# Shaping a minibinder against an HTH cro/C1-type domain-containing protein

A phenylalanine sits at the start of a loop in the target, an HTH cro/C1-type domain-containing protein from Pseudomonadota. That loop and the nearby helices, which mix nonpolar and charged side chains, form the site for an 83-residue minibinder.

Target sequence: MFNIGRMELARKRQRLTAKALAERAGISPVTLSRVVNGQQIPDEDTVDGLVRALGFPREFFFRDDAAPISADAASFRSLTAMSARERDAALAAGSLAFEMSAWVRERFVLPQPDLLDLSHERDPAGAARALRQHWAIGERPISHMIKLLETKGVRVFSLAENTKNVDAFSCWHDGEPYVFLNTFKTTERSRFDAAHELAHLVLHKHGGPNQGRAAELEAHAFASSFLMPHDDVVATIPFVRSLDQLVLAKKRWGVSVAALAHRLHRIGRISDWNYRTFCIQINKRFGTNEPDGLPPERSAIWQRVLTELWREGVTRRHVAARLDIPEAELDNLLFGLTGDVSPPSVGGSSLRLVR

Starting binder sequence: SHITKIELPPGLSFDELISIFRRAKDKIPGAFPIYFKKLGRGVYENENGEKMIVQVKREGNKYILEIENKRLVRIMREVLAEM

Folding the sequences together gives this model.
Amino acid sequence: MFNIGRMELARKRQRLTAKALAERAGISPVTLSRVVNGQQIPDEDTVDGLVRALGFPREFFFRDDAAPISADAASFRSLTAMSARERDAALAAGSLAFEMSAWVRERFVLPQPDLLDLSHERDPAGAARALRQHWAIGERPISHMIKLLETKGVRVFSLAENTKNVDAFSCWHDGEPYVFLNTFKTTERSRFDAAHELAHLVLHKHGGPNQGRAAELEAHAFASSFLMPHDDVVATIPFVRSLDQLVLAKKRWGVSVAALAHRLHRIGRISDWNYRTFCIQINKRFGTNEPDGLPPERSAIWQRVLTELWREGVTRRHVAARLDIPEAELDNLLFGLTGDVSPPSVGGSSLRLVR
Amino acid sequence: SHITKIELPPGLSFDELISIFRRAKDKIPGAFPIYFKKLGRGVYENENGEKMIVQVKREGNKYILEIENKRLVRIMREVLAEM
Repeated sequence: MFNIGRMELARKRQRLTAKALAERAGISPVTLSRVVNGQQIPDEDTVDGLVRALGFPREFFFRDDAAPISADAASFRSLTAMSARERDAALAAGSLAFEMSAWVRERFVLPQPDLLDLSHERDPAGAARALRQHWAIGERPISHMIKLLETKGVRVFSLAENTKNVDAFSCWHDGEPYVFLNTFKTTERSRFDAAHELAHLVLHKHGGPNQGRAAELEAHAFASSFLMPHDDVVATIPFVRSLDQLVLAKKRWGVSVAALAHRLHRIGRISDWNYRTFCIQINKRFGTNEPDGLPPERSAIWQRVLTELWREGVTRRHVAARLDIPEAELDNLLFGLTGDVSPPSVGGSSLRLVR
Repeated sequence: SHITKIELPPGLSFDELISIFRRAKDKIPGAFPIYFKKLGRGVYENENGEKMIVQVKREGNKYILEIENKRLVRIMREVLAEM
């Protein structure tokens, strides 16, 4: 029957108040309140109005309950920066990502999750080193952060939002780790956000408040140590001399110049005074821009999945239809993570072989 | 091009087939394998963007792997020898 939980998910995703939804649907707020509270079953005219107002396919509202993401289960960083409306819209998009992932897993076998549970570790730098050792990365720079996560079974989606208030969030669902990234940021910022969310998945999996300032400081320390291993930084920059040196050196680790300056300060390689001076200089010279910025990182998993589906005539529109969501919502989940998916080319290196 | 056929032991379940594919992943630096169930098709992509494809056919109670890439053939044989 008409699923109120799905109506609420669509309303939150569309950033509509109950009053605004009632107005757009052409029904009284009292009628909508009674429907929401289970005091009234909506008639066909009410359902038609709600479907039109929310812009989701009718079939969406007749599916079984979607898995919610509670605010307590999501990573702390996104929740402290967001209004309730922005938070609810992002969490609603996360629920849609779970359904896309499940639909894909029915058709594909994807990499398995391979994360350590380090929730009892009190030293974020030590935890980062342990995870690097577990993954056999050693002290090498991380060449592609999204691809690394995906090879370890993390499901990476876009936040689907161009908002300065939302950096990233992460959660666990059905034994799989999920990361949602703001793909409108510089690549260096997105790489750091991805490492930060990895910290939450590894350190904060089993509860505790994911929203405390202490948890955010731990996640930042983890991300910094994970991307910029202590011994590699000291070997590469034995003496800190100038901002120009840092602008060149940051490229080794694929981080922002601000993140490198902060790392050097935290490991005791520059004074409080020098660090604050670097921060002033960085802001003055670059503002919100990143010098010598990296090209965007793309999803390897979703590009491959969509390419294989395209070979069988299954387009993004078809995928969205099978999930009973607007194509725009599918595009939002993948925004900045996939380029145009083309049919496989014919030739020796083509993927649409042969048979 | 030459397609190599490797017969797997009879009676393997699908999960056991996937286990073989996952063991092969560990021998390919930077690989992330995807298996498309509808086509019986596994794709490995390494850190250099090289794609290595295995096609899976069923013949009676056996899976048959059809592979063009010679490195993937060697890797699959190593995995099977370890079993």

Every structure and every effect on binding described here is a computational prediction, not a measurement.

In the starting model, the binder's second strand runs along the target loop containing that phenylalanine, Phe108. Its third strand faces the target helix bearing Arg304, Glu308 and Glu312, and its first helix touches Val109 and Gln112. Residues numbered above 100 always belong to the target, and all others named here belong to the binder. Each step compares a variant with the current lead, the best design up to that point.

## The second strand and its adjoining loop

The interface after mutation of Lys37 to Tyr is predicted to be far less stable. In the current lead, Lys37 lies just past the second strand, rests against target residues Glu106 through Val109, and hydrogen-bonds to the backbones of Arg105 and Arg107. The variant cannot be placed reliably on the target, so its contacts are unknown. One possibility is that a bulky ring does not fit where the slender lysine lies.

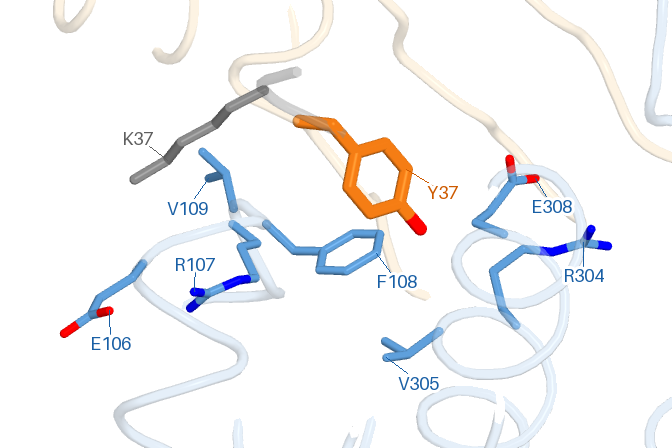
Lys37 to Tyr, laid onto the earlier design's pose, with the old side chain gray, the new one orange and target residues, including Glu106 through Val109, blue. Here and below, any dashes link polar atoms that lie close in one sampled model; the text goes by what most predictions agree on, which may be fewer bonds.

The next step changes Ile34 to Thr, and the computed outcome for binding is a large decline. From the second strand, Ile34 nestles among Phe108, Leu110, Ile301 and Arg304, bridging the target's loop and helix. Again the model yields no dependable arrangement for the variant. Threonine branches like isoleucine but is smaller and carries a hydroxyl, which probably suits this largely nonpolar patch poorly. The starting design remains the current lead.

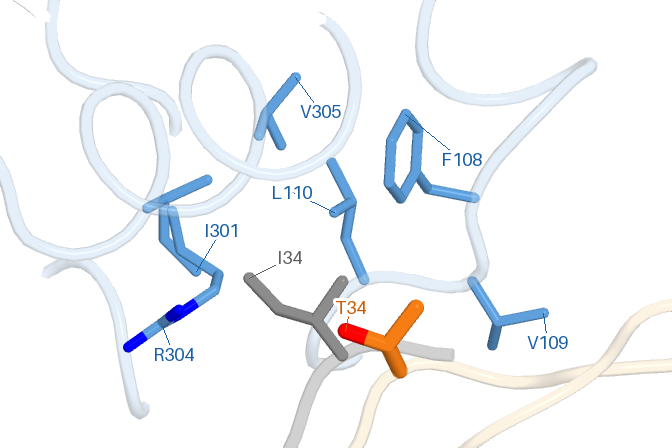
Ile34 to Thr, superposed on the earlier design's pose, near target Phe108, Leu110, Ile301 and Arg304.

## Around the target's charged helix

With Lys51 mutated to Leu, the binder is expected to hold the target far more avidly. Lys51, on the fourth strand, places a positive charge next to the target's positive Arg304. Leucine still lies against that arginine but is neutral, so relief of repulsion is a likely explanation. Elsewhere, Ile34 gains a contact with Val305 and Lys37 loses one with Val109. Leu51 is carried forward.

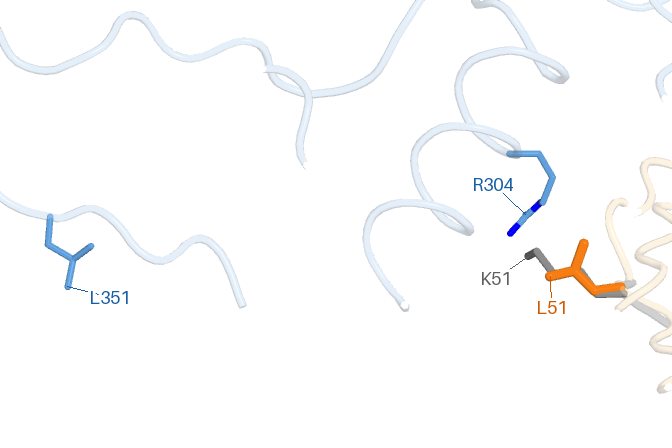
Lys51 to Leu, with target Arg304 and Leu351.

After two mutations together, Ile18 to Ala and Phe36 to Val, the modelled interface is much less stable. In the first helix, alanine gives up the contact that Ile18 makes with Val109. On the second strand, valine still meets Phe108 and Glu308 but, unlike phenylalanine, falls short of Glu312. Both mutations remove nonpolar surface, and this step cannot divide the loss between them. Neither is kept.

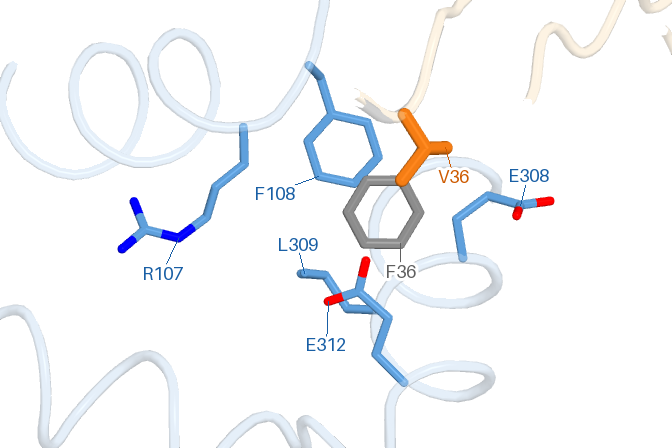
Phe36 to Val, with target Phe108, Glu308 and Glu312.

The binder next receives Arg22 to Glu and Leu39 to Ala, and predicted binding shows essentially no change. Position 22, in the first helix, lets go of Gln112, while the shortened loop residue at 39 only grazes Glu312. Phe32 picks up a contact with Pro111. The two original contacts appear to be dispensable, and the current lead stands.

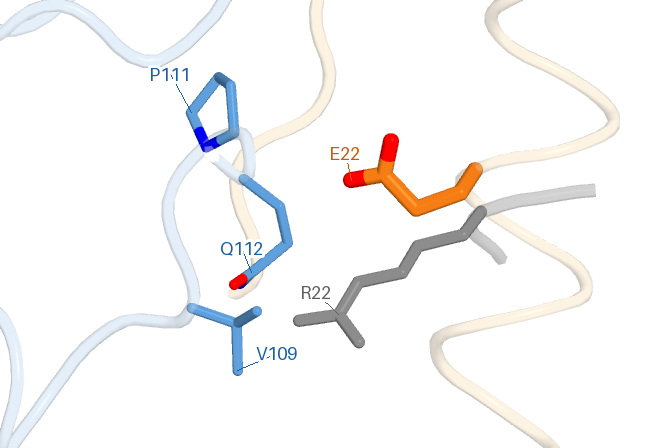
Arg22 to Glu, with target Val109, Pro111 and Gln112.

With Glu45 to Ile and Leu51 to Ser, the prediction is that the binder may well bind less avidly. Glu45, on the third strand, forms a salt bridge with Arg304 in the starting model but only brushes it and Lys147 in the current lead. Isoleucine settles against Arg304, whereas serine largely surrenders leucine's contact with it. The cost could come from removing a negative charge near two basic residues, from making position 51 small and polar, or from both. The pair is set aside.

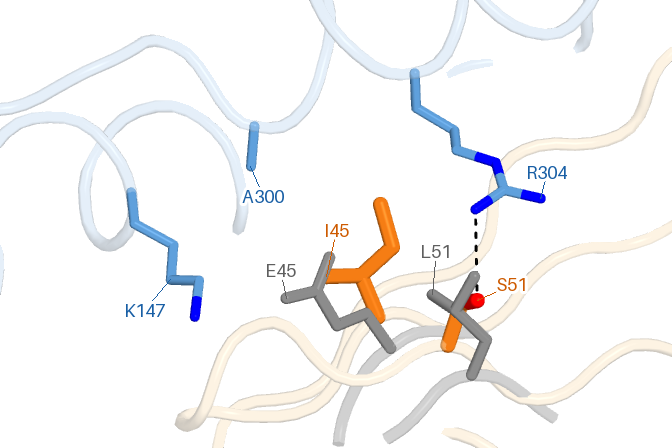
Glu45 to Ile and Leu51 to Ser, with target Lys147, Ala300 and Arg304.

## Side chains along the second strand

The interface after Phe32 to Ala is computed to be far less stable. The phenylalanine ring spans two helical segments of the target, touching Lys147 and Thr151 on one and Ala300 and Ile301 on the other. No trustworthy placement emerges for the variant. A methyl group presumably leaves too much of this surface uncovered, and Phe32 stays.

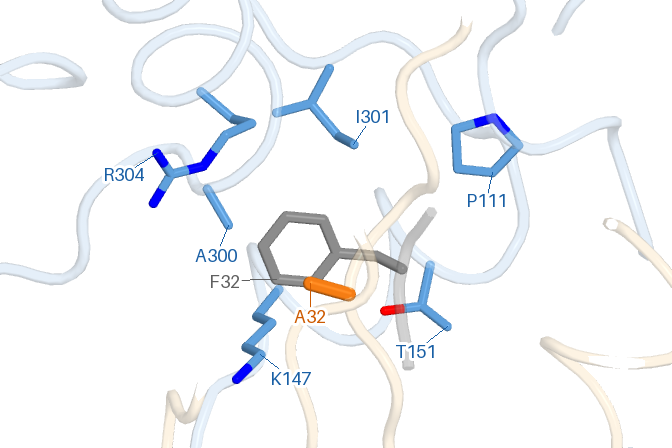
Phe32 to Ala, laid onto the earlier design's pose, near target Lys147, Thr151, Ala300 and Ile301.

A single change is made, Phe36 to Leu, and the predicted result is a steep decline in binding. Like valine before it, leucine keeps Phe108 and Glu308 but loses Glu312, and Ile34 again parts from Val305. Because this mutation comes alone, it indicates that nonpolar character is not enough at position 36. Reach or shape seems to matter, and the current lead is unchanged.

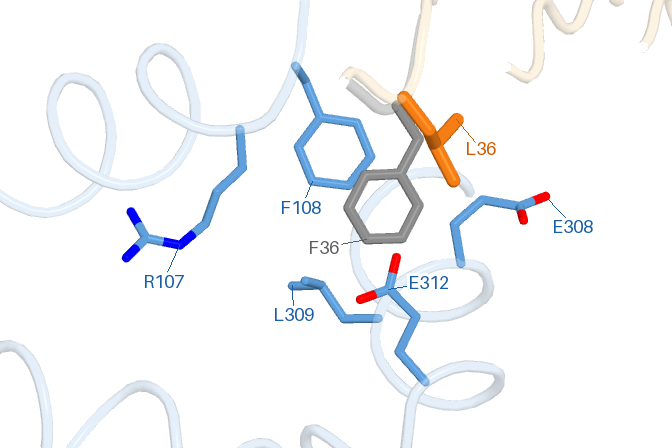
Phe36 to Leu, with target Phe108, Glu308 and Glu312.

With Phe36 to Trp and Asn46 to Leu, the binder is predicted to bind more avidly. Tryptophan retains Phe108, Glu308 and Glu312 and adds Leu309, while the neighboring Lys37 regains Val109. On the third strand, Asn46 has only a glancing contact with Lys147, and leucine makes no lasting one. The larger ring is the more obvious source of the gain, but neither mutation is tested alone. Both pass into the current lead.

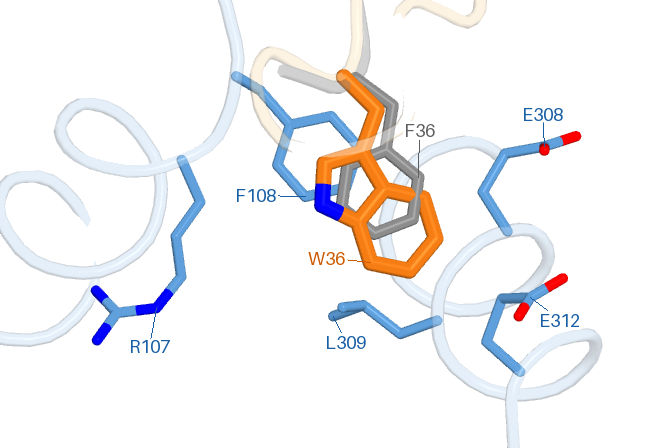
Phe36 to Trp, with target Phe108, Glu308, Leu309 and Glu312.

The modelled interface after Pro33 to Phe is plausibly more stable. Proline lightly touches Val109 and Pro111, and phenylalanine adds only a similarly faint contact with Leu110, so direct packing does little to explain the result. Elsewhere, Arg22 gains a hydrogen bond to the Leu110 backbone, the backbone of Leu46 gains one to Lys147, and Lys25 no longer sits near the like-charged Lys152. Removing proline's constraint may let the strand settle differently. Phe33 is carried forward.

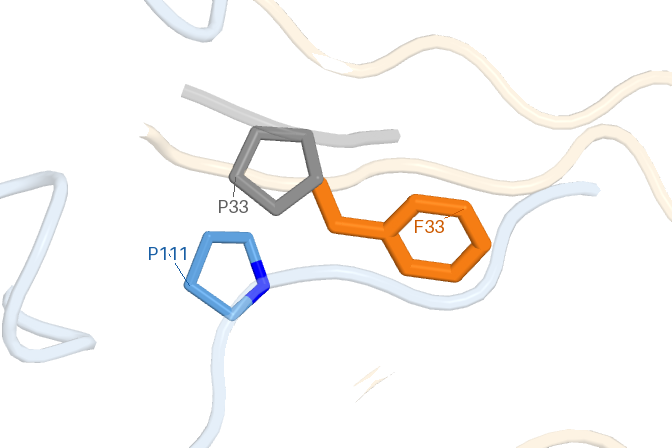
Pro33 to Phe, with target Pro111.

## Contacts across the target's loop and helices

Two changes are made, Lys37 to Pro and Leu51 to Tyr, and computed binding stays about level. Proline, which lacks a backbone amide hydrogen, loses the hydrogen bonds to Arg105 and Arg107 and only skims the target loop. Tyr51 keeps Arg304, adds contacts with Arg352 and Leu353, and forms backbone hydrogen bonds with Arg352 and Val354 near the target's C terminus. A gain there may offset a loss at 37, or proline may simply be easier to accommodate at 37 than tyrosine. Neither mutation is adopted.

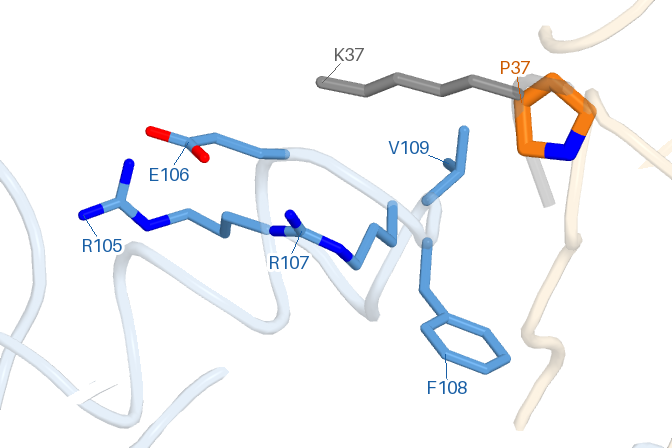
Lys37 to Pro, with target Arg105 through Val109.

With Trp36 to Tyr, the binder is expected to bind much as before. Tyrosine touches the same four target residues and adds a hydrogen bond to Glu312. That glutamate also gains a salt bridge with Lys38 while losing its contact with Leu39. The result fits the idea that position 36 needs to extend from Phe108 to Glu312, which either ring can do. The current lead keeps tryptophan.

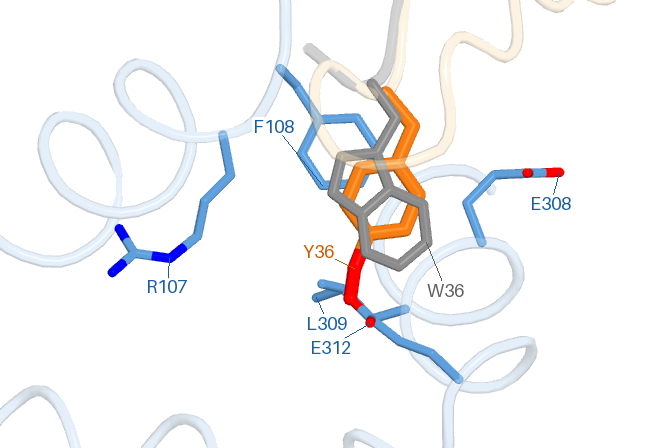
Trp36 to Tyr, with target Phe108, Glu308, Leu309 and Glu312.

The interface after Leu51 to Val is predicted to be about as stable as before. Valine hardly reaches Arg304, against which leucine rests. Close packing here therefore seems less important than the absence of lysine's charge. By the same reasoning, lost contact at 51 is unlikely by itself to explain the decline of the earlier pair containing serine. Leu51 is retained.

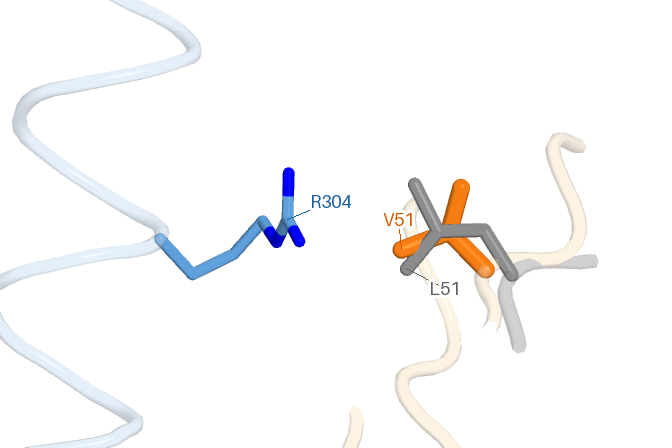
Leu51 to Val, with target Arg304.

The next mutation is Arg22 to His, and the modelled outcome is no appreciable change in binding. Histidine loses arginine's hydrogen bond to the Leu110 backbone and makes only marginal contact with Val109 and Gln112. Together with the earlier glutamate variant, this suggests that position 22 contributes little. Arginine remains in place.

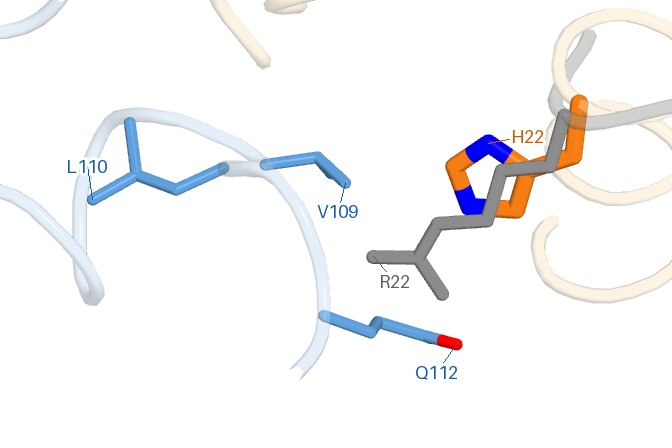
Arg22 to His, with target Val109, Leu110 and Gln112.

With Phe32 to Leu and Trp36 to Asn, the binder may well bind just as before, according to the prediction. Leu32 gives up Lys147 and Arg304 but still covers Thr151, Ala300 and Ile301. Asn36 loses Leu309, yet touches Phe108 and hydrogen-bonds to both Glu308 and Glu312. Nearby, Lys38 gains a contact with Glu312, and Leu39 and Arg41 come to rest against Arg311.

A ring at 36 is thus apparently not essential in this setting. Hydrogen bonds to the glutamates, which the side chains of valine and leucine cannot make, may substitute for it. The pair is not carried forward.

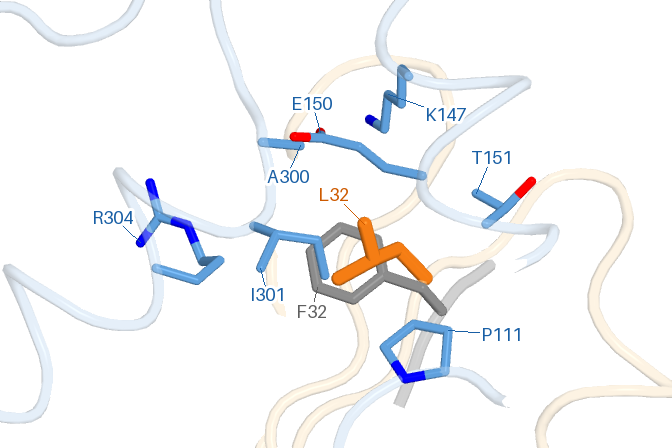
Phe32 to Leu, with target Lys147, Thr151, Ala300, Ile301 and Arg304.

After Ile18 to Leu, the computed interface is about as stable as that of the current lead. Leucine preserves the contact with Val109, although Arg22 loses its hydrogen bond to Leu110 and Lys37 its contact with Glu106. The two equally sized nonpolar side chains appear interchangeable here, and Ile18 stays.

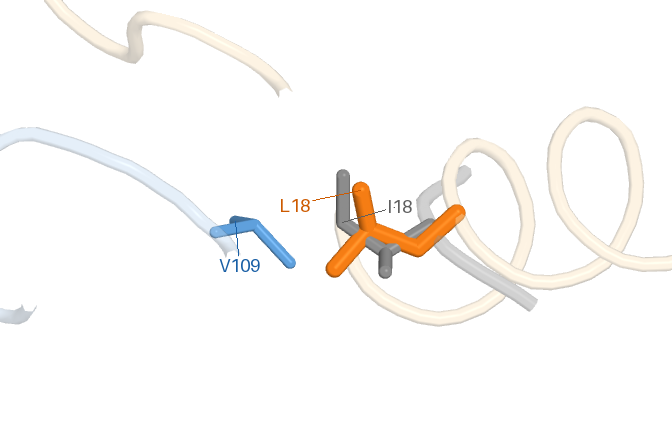
Ile18 to Leu, with target Val109.

## The interface as a whole

The best design of the series carries Pro33 to Phe, Phe36 to Trp, Asn46 to Leu and Lys51 to Leu. It is predicted to bind far better than the starting design, and its interface is modelled with confidence.

Final binder sequence: SHITKIELPPGLSFDELISIFRRAKDKIPGAFFIYWKKLGRGVYELENGELMIVQVKREGNKYILEIENKRLVRIMREVLAEM

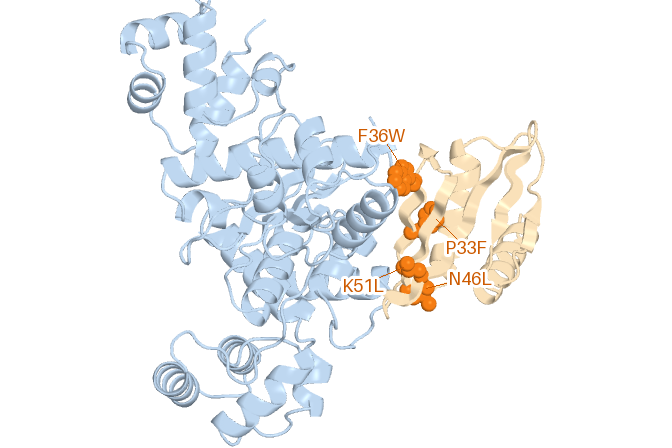
The final complex, with the target pale blue, the binder pale orange and the side chains that differ from the start shown as orange spheres.

The predictions favor a binder that lays its second strand along the target's Phe108 loop, with backbone hydrogen bonds from Tyr35 to Val109 and from Lys37 to Arg107. Three side chains on that strand appear to carry the interface. Position 32 calls for a sizeable nonpolar group, phenylalanine or possibly leucine, and position 34 for a hydrophobic one such as isoleucine. Position 36 does best when it engages both Phe108 and Glu312, as tryptophan and tyrosine do, and as asparagine does in the variant with Leu32.

Around this core, the predictions favor phenylalanine over proline at 33 and an uncharged, nonpolar residue such as leucine or valine at 51, beside the target's Arg304. Position 18 accepts leucine as well as isoleucine, and positions 22 and 39 tolerate the replacements tried. The choices to avoid are alanine at 32, threonine at 34, leucine and probably valine at 36, tyrosine at 37, lysine at 51, and the combination of Ile45 with Ser51.